The target is a four helix bundle protein from a Deltaproteobacteria bacterium.

Target sequence: MGLRVMDEIVSLAVDISRVVCETRAHNGELASQLQRAWCQMATNTGEAQLRRGAKGNNRFDDALGEAKETYAALRYAAACQYADIDAELLRRVDGVAAVLYCLARRPQRG

Starting nanobody binder, numbered sequentially along the chain: QVQLVETGGGLVQPGGSLRLSCTASGFTGRPYYDTWYRQAPGKQRELVAVITNGFGYANYTDSVRGRFTISRDNTKNMVYLQMNSLKPEDTAVYYCNVDNDDSWGQGTQVTVSS

Computed backbone of the complex, before any changes:
Amino acid sequence: MGLRVMDEIVSLAVDISRVVCETRAHNGELASQLQRAWCQMATNTGEAQLRRGAKGNNRFDDALGEAKETYAALRYAAACQYADIDAELLRRVDGVAAVLYCLARRPQRG
Amino acid sequence: QVQLVETGGGLVQPGGSLRLSCTASGFTGRPYYDTWYRQAPGKQRELVAVITNGFGYANYTDSVRGRFTISRDNTKNMVYLQMNSLKPEDTAVYYCNVDNDDSWGQGTQVTVSS
């Protein structure tokens, strides 16, 4: 389960990287925010898989926060027409957030 | 102040079905997540299901995956939990919640017993 969410995050990297580049031509600060949030989502997810118990759950929760920020930045860029962002990209990021939500709240095994 | 009202609980036999409903009000913006939790006697409240306010993606704890379905009716501001193939282990008070708010309703009792 955790491996599948990381695979999905990695699979989106090409599209996110393109959107960052396109957005940068219009709004450098938004492009940097998107890039940072996406990178932090991936790294927090990767670290969370290496942690046990509450520390792992906390790191997944951090990744969830970055997923929410990524989603918001994509919507902003799309609304301003800074980049070609289709509904599928937004939908896949939304799906990652739903998975991270549950991972952050998994019961601890003794 | 957020107000949460859960309905639809009851007594059912194993293998039966119930549909829970949740109305939520008193928030100034639509929360990004709607959730269901449950609390069995002597246990801590645990997450059951989540649905996003984006594209309506849902996810579930392993114990209910494939048997429960969370859904949302945006026109009525209602959240549902369809529970199929119910087991005695599903016996609990069920609560809806919005984006991990500390406000809780009274919940609705689900009892699965032969």

All the structures and binding outcomes here are computed predictions rather than measurements.

Introducing Val50Met and Asn59Leu into the binder lowers its predicted affinity for the target. In the starting design, Val50 rests against the target's Tyr101, and Asn59 against Ala98 and Cys102 of the same helix. The variant has no reliable placement on the target. The new side chains may fit this surface poorly, but their effects can't be separated.

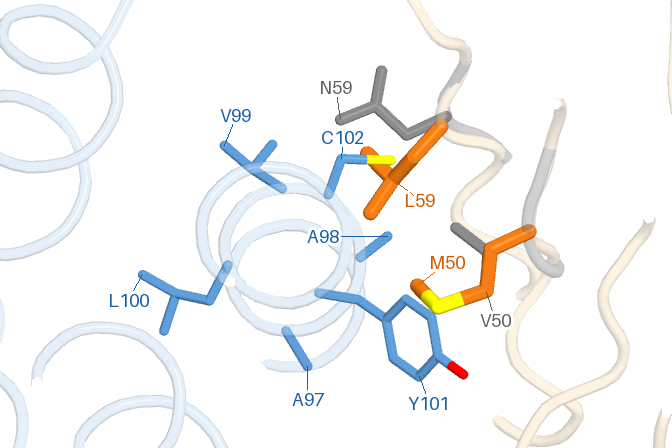
Val50Met and Asn59Leu overlaid on the earlier pose near target Ala98, Tyr101 and Cys102, with old side chains gray, new ones orange and target residues blue. In every panel, a dashed line is a polar contact in that particular model; the text follows the consensus of the predictions, so the two can differ.

With Gly56Arg, the binder is expected to bind less tightly. Gly56, in CDR2, only grazes the target's Asp94. Arginine could in principle pair with that acid, but no dependable complex emerges. The loop may need glycine's flexibility or small size here.

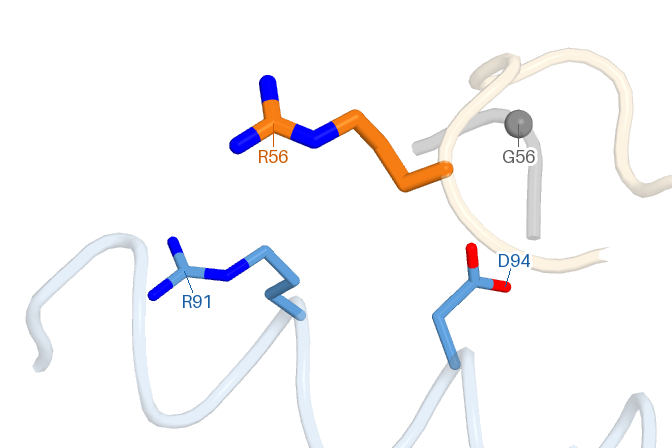
Gly56Arg overlaid on the earlier pose, near target Arg91 and Asp94.

With Tyr32Phe, Tyr57Asn and Asn100Asp, the binder likely ranks far above the starting design. In CDR1, Phe32 gives up tyrosine's hydrogen bond to the target's Asp94, but keeps contact with Lys68 and adds Tyr71. In CDR2, Tyr57 lay against the target's Arg91, Asp94 and Gly95, whereas the smaller Asn57 hydrogen bonds to Asp94 and the Arg91 backbone.

In CDR3, Asn100 hardly reached the target, while Asp100 hydrogen bonds to its Tyr101 and forms a salt bridge with its Arg105. The new polar pairings plausibly help, though no substitution can claim the gain alone. All three carry forward into the running best.

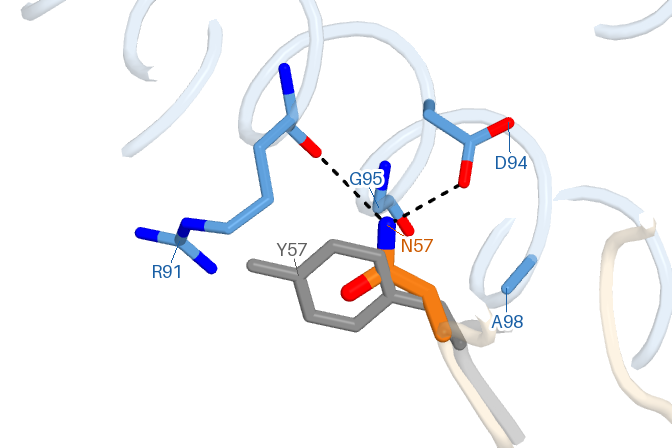
Tyr57Asn beside target Arg91, Asp94, Gly95 and Ala98.

If Gly54Val is introduced, predicted binding stays about the same. Gly54 brushes the target's Tyr71 and Asp94, and valine brushes only Tyr71. The neighboring binder residue, Phe55, loses its contact with the target's Ala87 and its backbone hydrogen bond to Asp94, apparently at little cost. Gly54 stays.

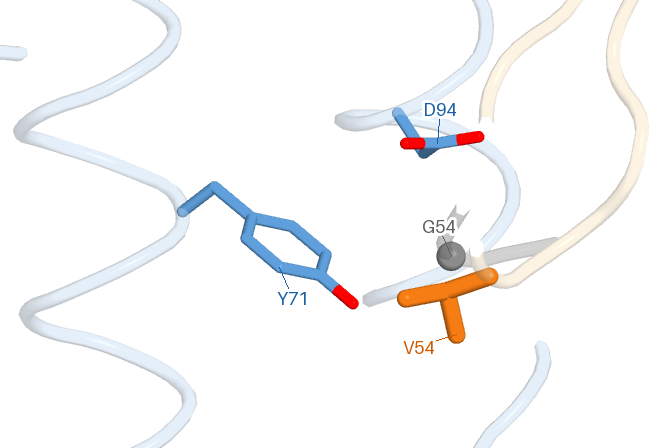
Gly54Val with target Tyr71 and Asp94.

For the Asn57Ala variant, predicted affinity falls relative to the running best. Alanine still touches the target's Asp94, but it cannot make asparagine's hydrogen bonds to that residue and the Arg91 backbone, and it loses Gly95. This lone substitution suggests that the amide does useful work.

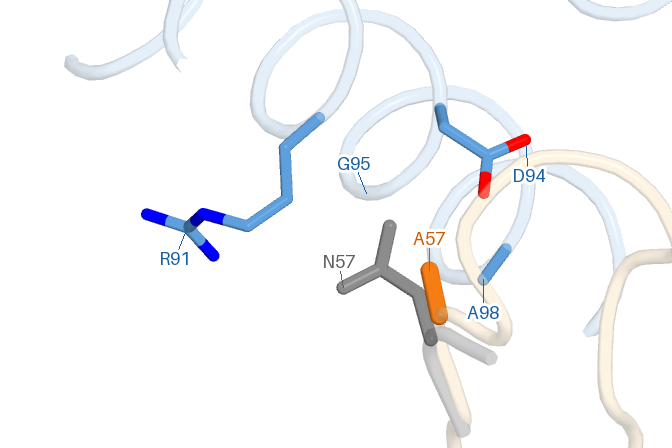
Asn57Ala beside target Arg91, Asp94 and Gly95.

Introducing Thr52Ile, Asn59Gln and Asp100Leu sharply lowers predicted affinity. The binder's Thr52 hydrogen bonded to the target's Asp94, Asn59 sat against Ala98, Val99 and Cys102, and Asp100 paired with Tyr101 and Arg105. The variant can't be placed with confidence. Swapping polar partners for hydrocarbon is a likely cause, though the longer glutamine may contribute.

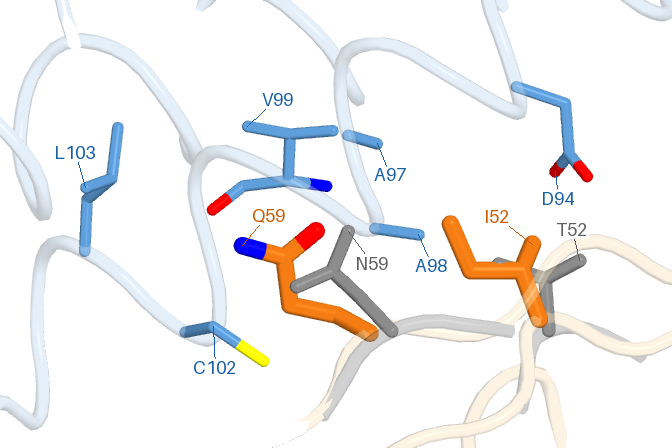
Thr52Ile and Asn59Gln overlaid on the earlier pose, near target Asp94, Ala98, Val99 and Cys102.

With Phe55Ile, Asn59Tyr and Asp100Asn, the binder is expected to bind far less tightly. Phe55 had spread its ring across the target's Tyr71, Ala87, Leu90, Arg91 and Asp94. The variant trades away that ring, adds bulk beside the target's Cys102 and removes the charge facing Arg105. Any of these could matter, and the modelled complex is too uncertain to say which.

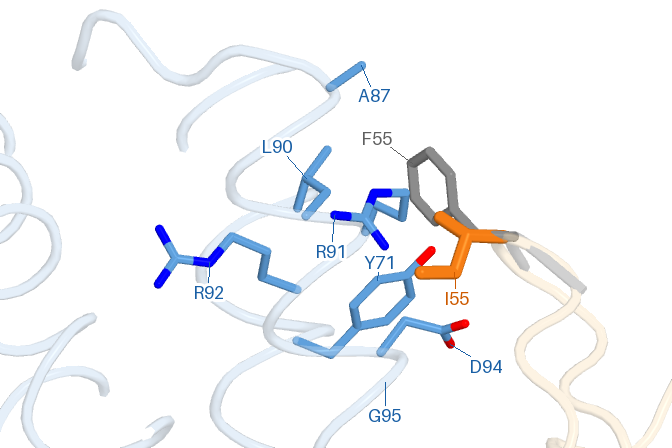
Phe55Ile overlaid on the earlier pose, near target Tyr71, Ala87, Leu90, Arg91 and Asp94.

With Tyr33Trp and Phe55Ile, the binder likely ranks far below the running best. Trp33 keeps tyrosine's contacts with the target's Lys68 and Tyr101 and adds Leu64. Ile55 retains most of phenylalanine's neighbors, losing Ala87 and the backbone hydrogen bond to Asp94, while the binder's Asp100 settles against the target's Tyr101.

These modest shifts don't explain so large a drop. Phe55Ile has now appeared in two poor variants, which hints that the ring matters, but it had company both times.

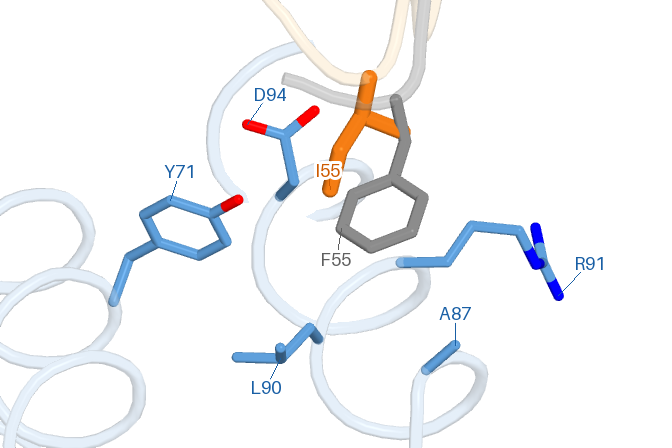
Phe55Ile among target Tyr71, Ala87, Leu90, Arg91 and Asp94.

If Tyr33Phe and Gly54Thr are introduced, binding is predicted to improve. Phe33 keeps the target's Lys68 and Tyr101 and adds Leu64 and Ala97, a largely nonpolar patch that should suit a ring without a hydroxyl. Thr54 hydrogen bonds to the target's Asp94, which glycine only skimmed.

Elsewhere, the binder's framework Tyr37 gains a hydrogen bond to the target's Tyr101. Binder Thr52 loses Ala98, and Phe55 loses Ala87 and its backbone bond to Asp94. The credit can't be divided, and both substitutions join the running best.

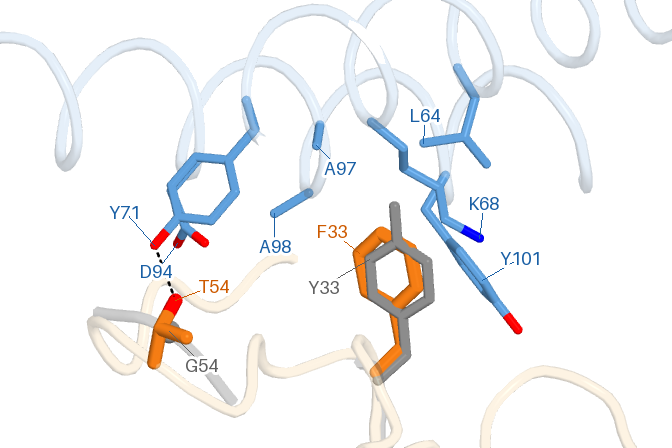
Tyr33Phe and Gly54Thr with target Leu64, Lys68, Asp94, Ala97 and Tyr101.

For the Thr52Asp, Phe55Arg and Asp100Glu variant, predicted affinity falls steeply. No trustworthy pose is found, so the reasons are inferred. Asp52 would put an acid where threonine hydrogen bonded to the target's Asp94, and Arg55 would put a positive charge where phenylalanine lay against the target's Arg91. Glu100 keeps its charge but may be too long for the pairing with the target's Tyr101 and Arg105.

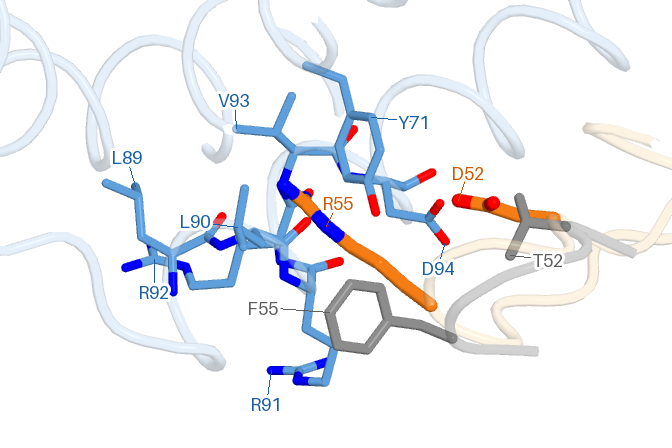
Thr52Asp and Phe55Arg overlaid on the earlier pose, near target Tyr71, Leu90, Arg91 and Asp94.

Introducing Asn57Asp greatly lowers the binder's predicted affinity. Aspartate is nearly the same shape and still touches the target's Gly95, but the hydrogen bonds to Asp94 and the Arg91 backbone disappear. Its negative charge now sits close to Asp94. Repulsion on top of lost bonds would explain why this costs more than alanine did.

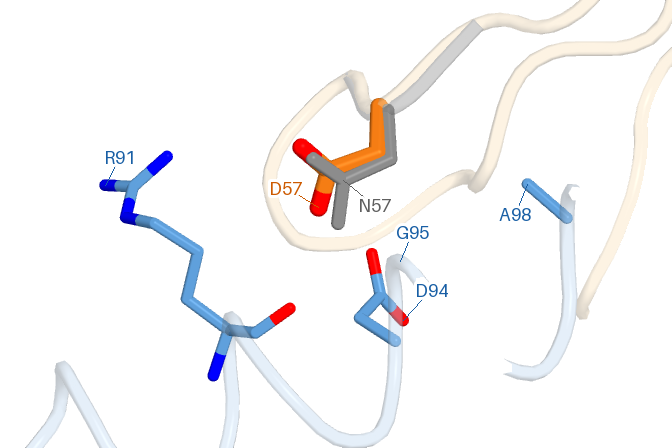
Asn57Asp beside target Arg91, Asp94 and Gly95.

With Asn59Arg, the binder is expected to bind much less tightly. Asn59 nestled against the target's Ala98, Val99 and Cys102, and with arginine the pose becomes uncertain. A long, charged side chain probably suits this small nonpolar patch badly. The leucine, glutamine and tyrosine variants also did poorly, though each carried other substitutions.

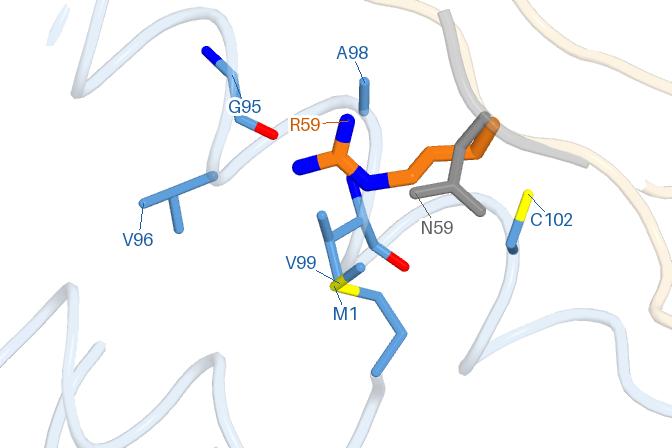
Asn59Arg overlaid on the earlier pose, near target Ala98, Val99 and Cys102.

With Arg30Gly, the binder likely ranks alongside the running best. Neither side chain at this CDR1 position holds a steady contact with the target. The hydrogen bond from binder Tyr37 to target Tyr101 disappears, which suggests it is dispensable. Arg30 stays.

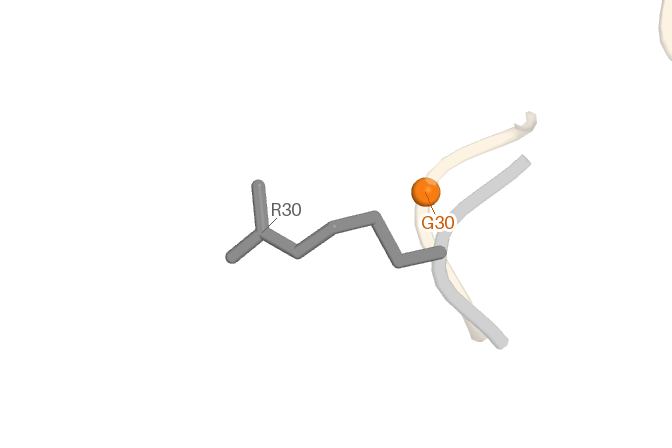
Arg30Gly, with no target residue close enough to draw.

If Thr54Asn is introduced, binding is predicted to weaken greatly. Threonine's hydroxyl bonded to the target's Asp94, and with asparagine no convincing complex forms. That bond alone is an unlikely explanation, since glycine and valine were tolerated earlier without it. Asparagine's shape may instead disturb the CDR2 loop.

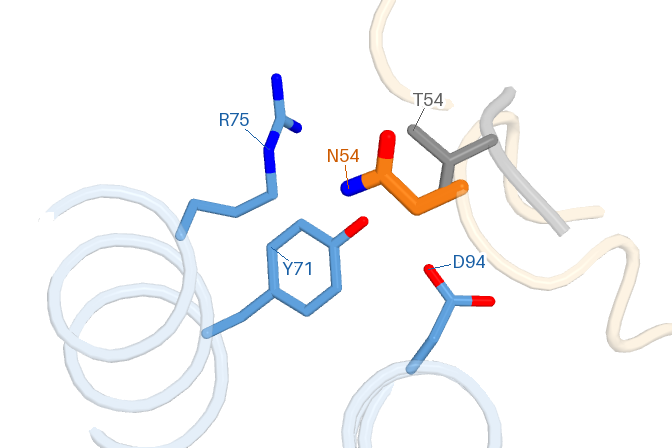
Thr54Asn overlaid on the earlier pose, near target Tyr71, Arg75 and Asp94.

For the Phe55Tyr and Asn57Ala variant, predicted affinity falls. Compared with phenylalanine, Tyr55 trades the target's Tyr71 for Ala87 and regains the backbone hydrogen bond to Asp94, while the binder's Val50 picks up target Ala98. Ala57 again lacks asparagine's hydrogen bonds. That substitution was costly by itself, so it may account for this drop too.

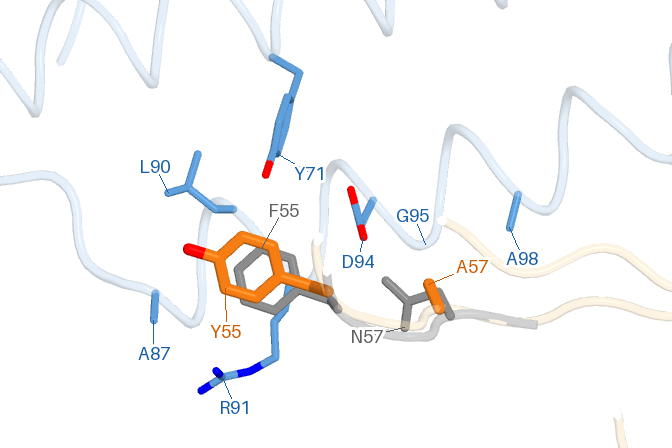
Phe55Tyr and Asn57Ala with target Tyr71, Ala87, Leu90, Arg91, Asp94 and Gly95.

Introducing Asp34Arg raises the binder's predicted affinity. Neither residue at this CDR1 position makes steady contact with the target. Meanwhile, binder Thr54 loses its hydrogen bond to target Asp94, and binder Arg30 comes near the like-charged target Arg75. The contacts don't explain the gain, which may arise from loop shape or overall charge. Arg34 is kept.

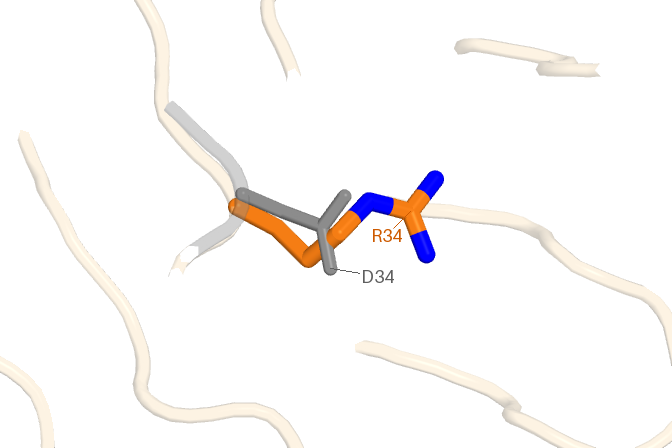
Asp34Arg, with no target residue close enough to draw.

The best design overall carries Tyr32Phe, Tyr33Phe, Asp34Arg, Gly54Thr, Tyr57Asn and Asn100Asp. It has a confidently modelled interface and is predicted to bind far better than the starting nanobody.

Final sequence: QVQLVETGGGLVQPGGSLRLSCTASGFTGRPFFRTWYRQAPGKQRELVAVITNTFGNANYTDSVRGRFTISRDNTKNMVYLQMNSLKPEDTAVYYCNVDDDDSWGQGTQVTVSS

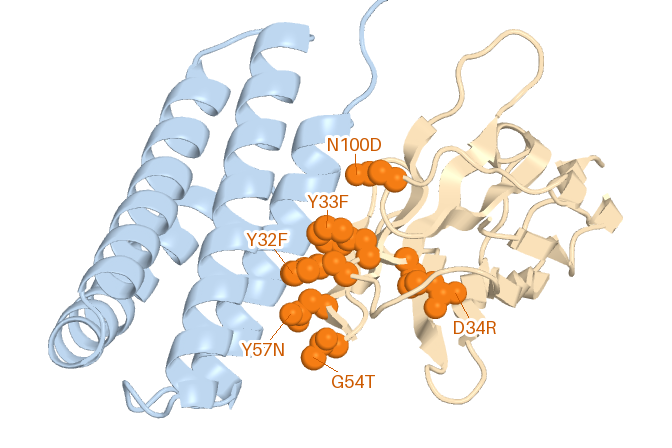
The final complex, with the target pale blue, the binder pale orange and side chains that differ from the start as orange spheres.

The predictions favor a binder that covers the target's helical face with aromatic rings and anchors itself with short polar side chains. The binder's Phe32 and Phe33 cover target Leu64, Lys68, Tyr71, Ala97 and Tyr101, while Phe55 lies over Tyr71, Leu90 and Arg91. Binder Thr35, Leu47 and Val50 also gather around the target's Tyr101.

The target's Asp94 appears to want neutral hydrogen bond donors, supplied by the binder's Thr52 and Asn57, with the clearest evidence for Asn57. At the other end of the site, the predictions favor aspartate at binder position 100, paired with the target's Tyr101 and Arg105, although it was never changed alone. They also favor a compact Asn59, glycine at 56, threonine at 54 and, for unclear reasons, arginine at 34.

On the binder, they argue against an acid facing the target's Asp94, removing the amide at 57, arginine at 56 or 59, and asparagine at 54. More tentatively, they discourage giving up the ring at 55.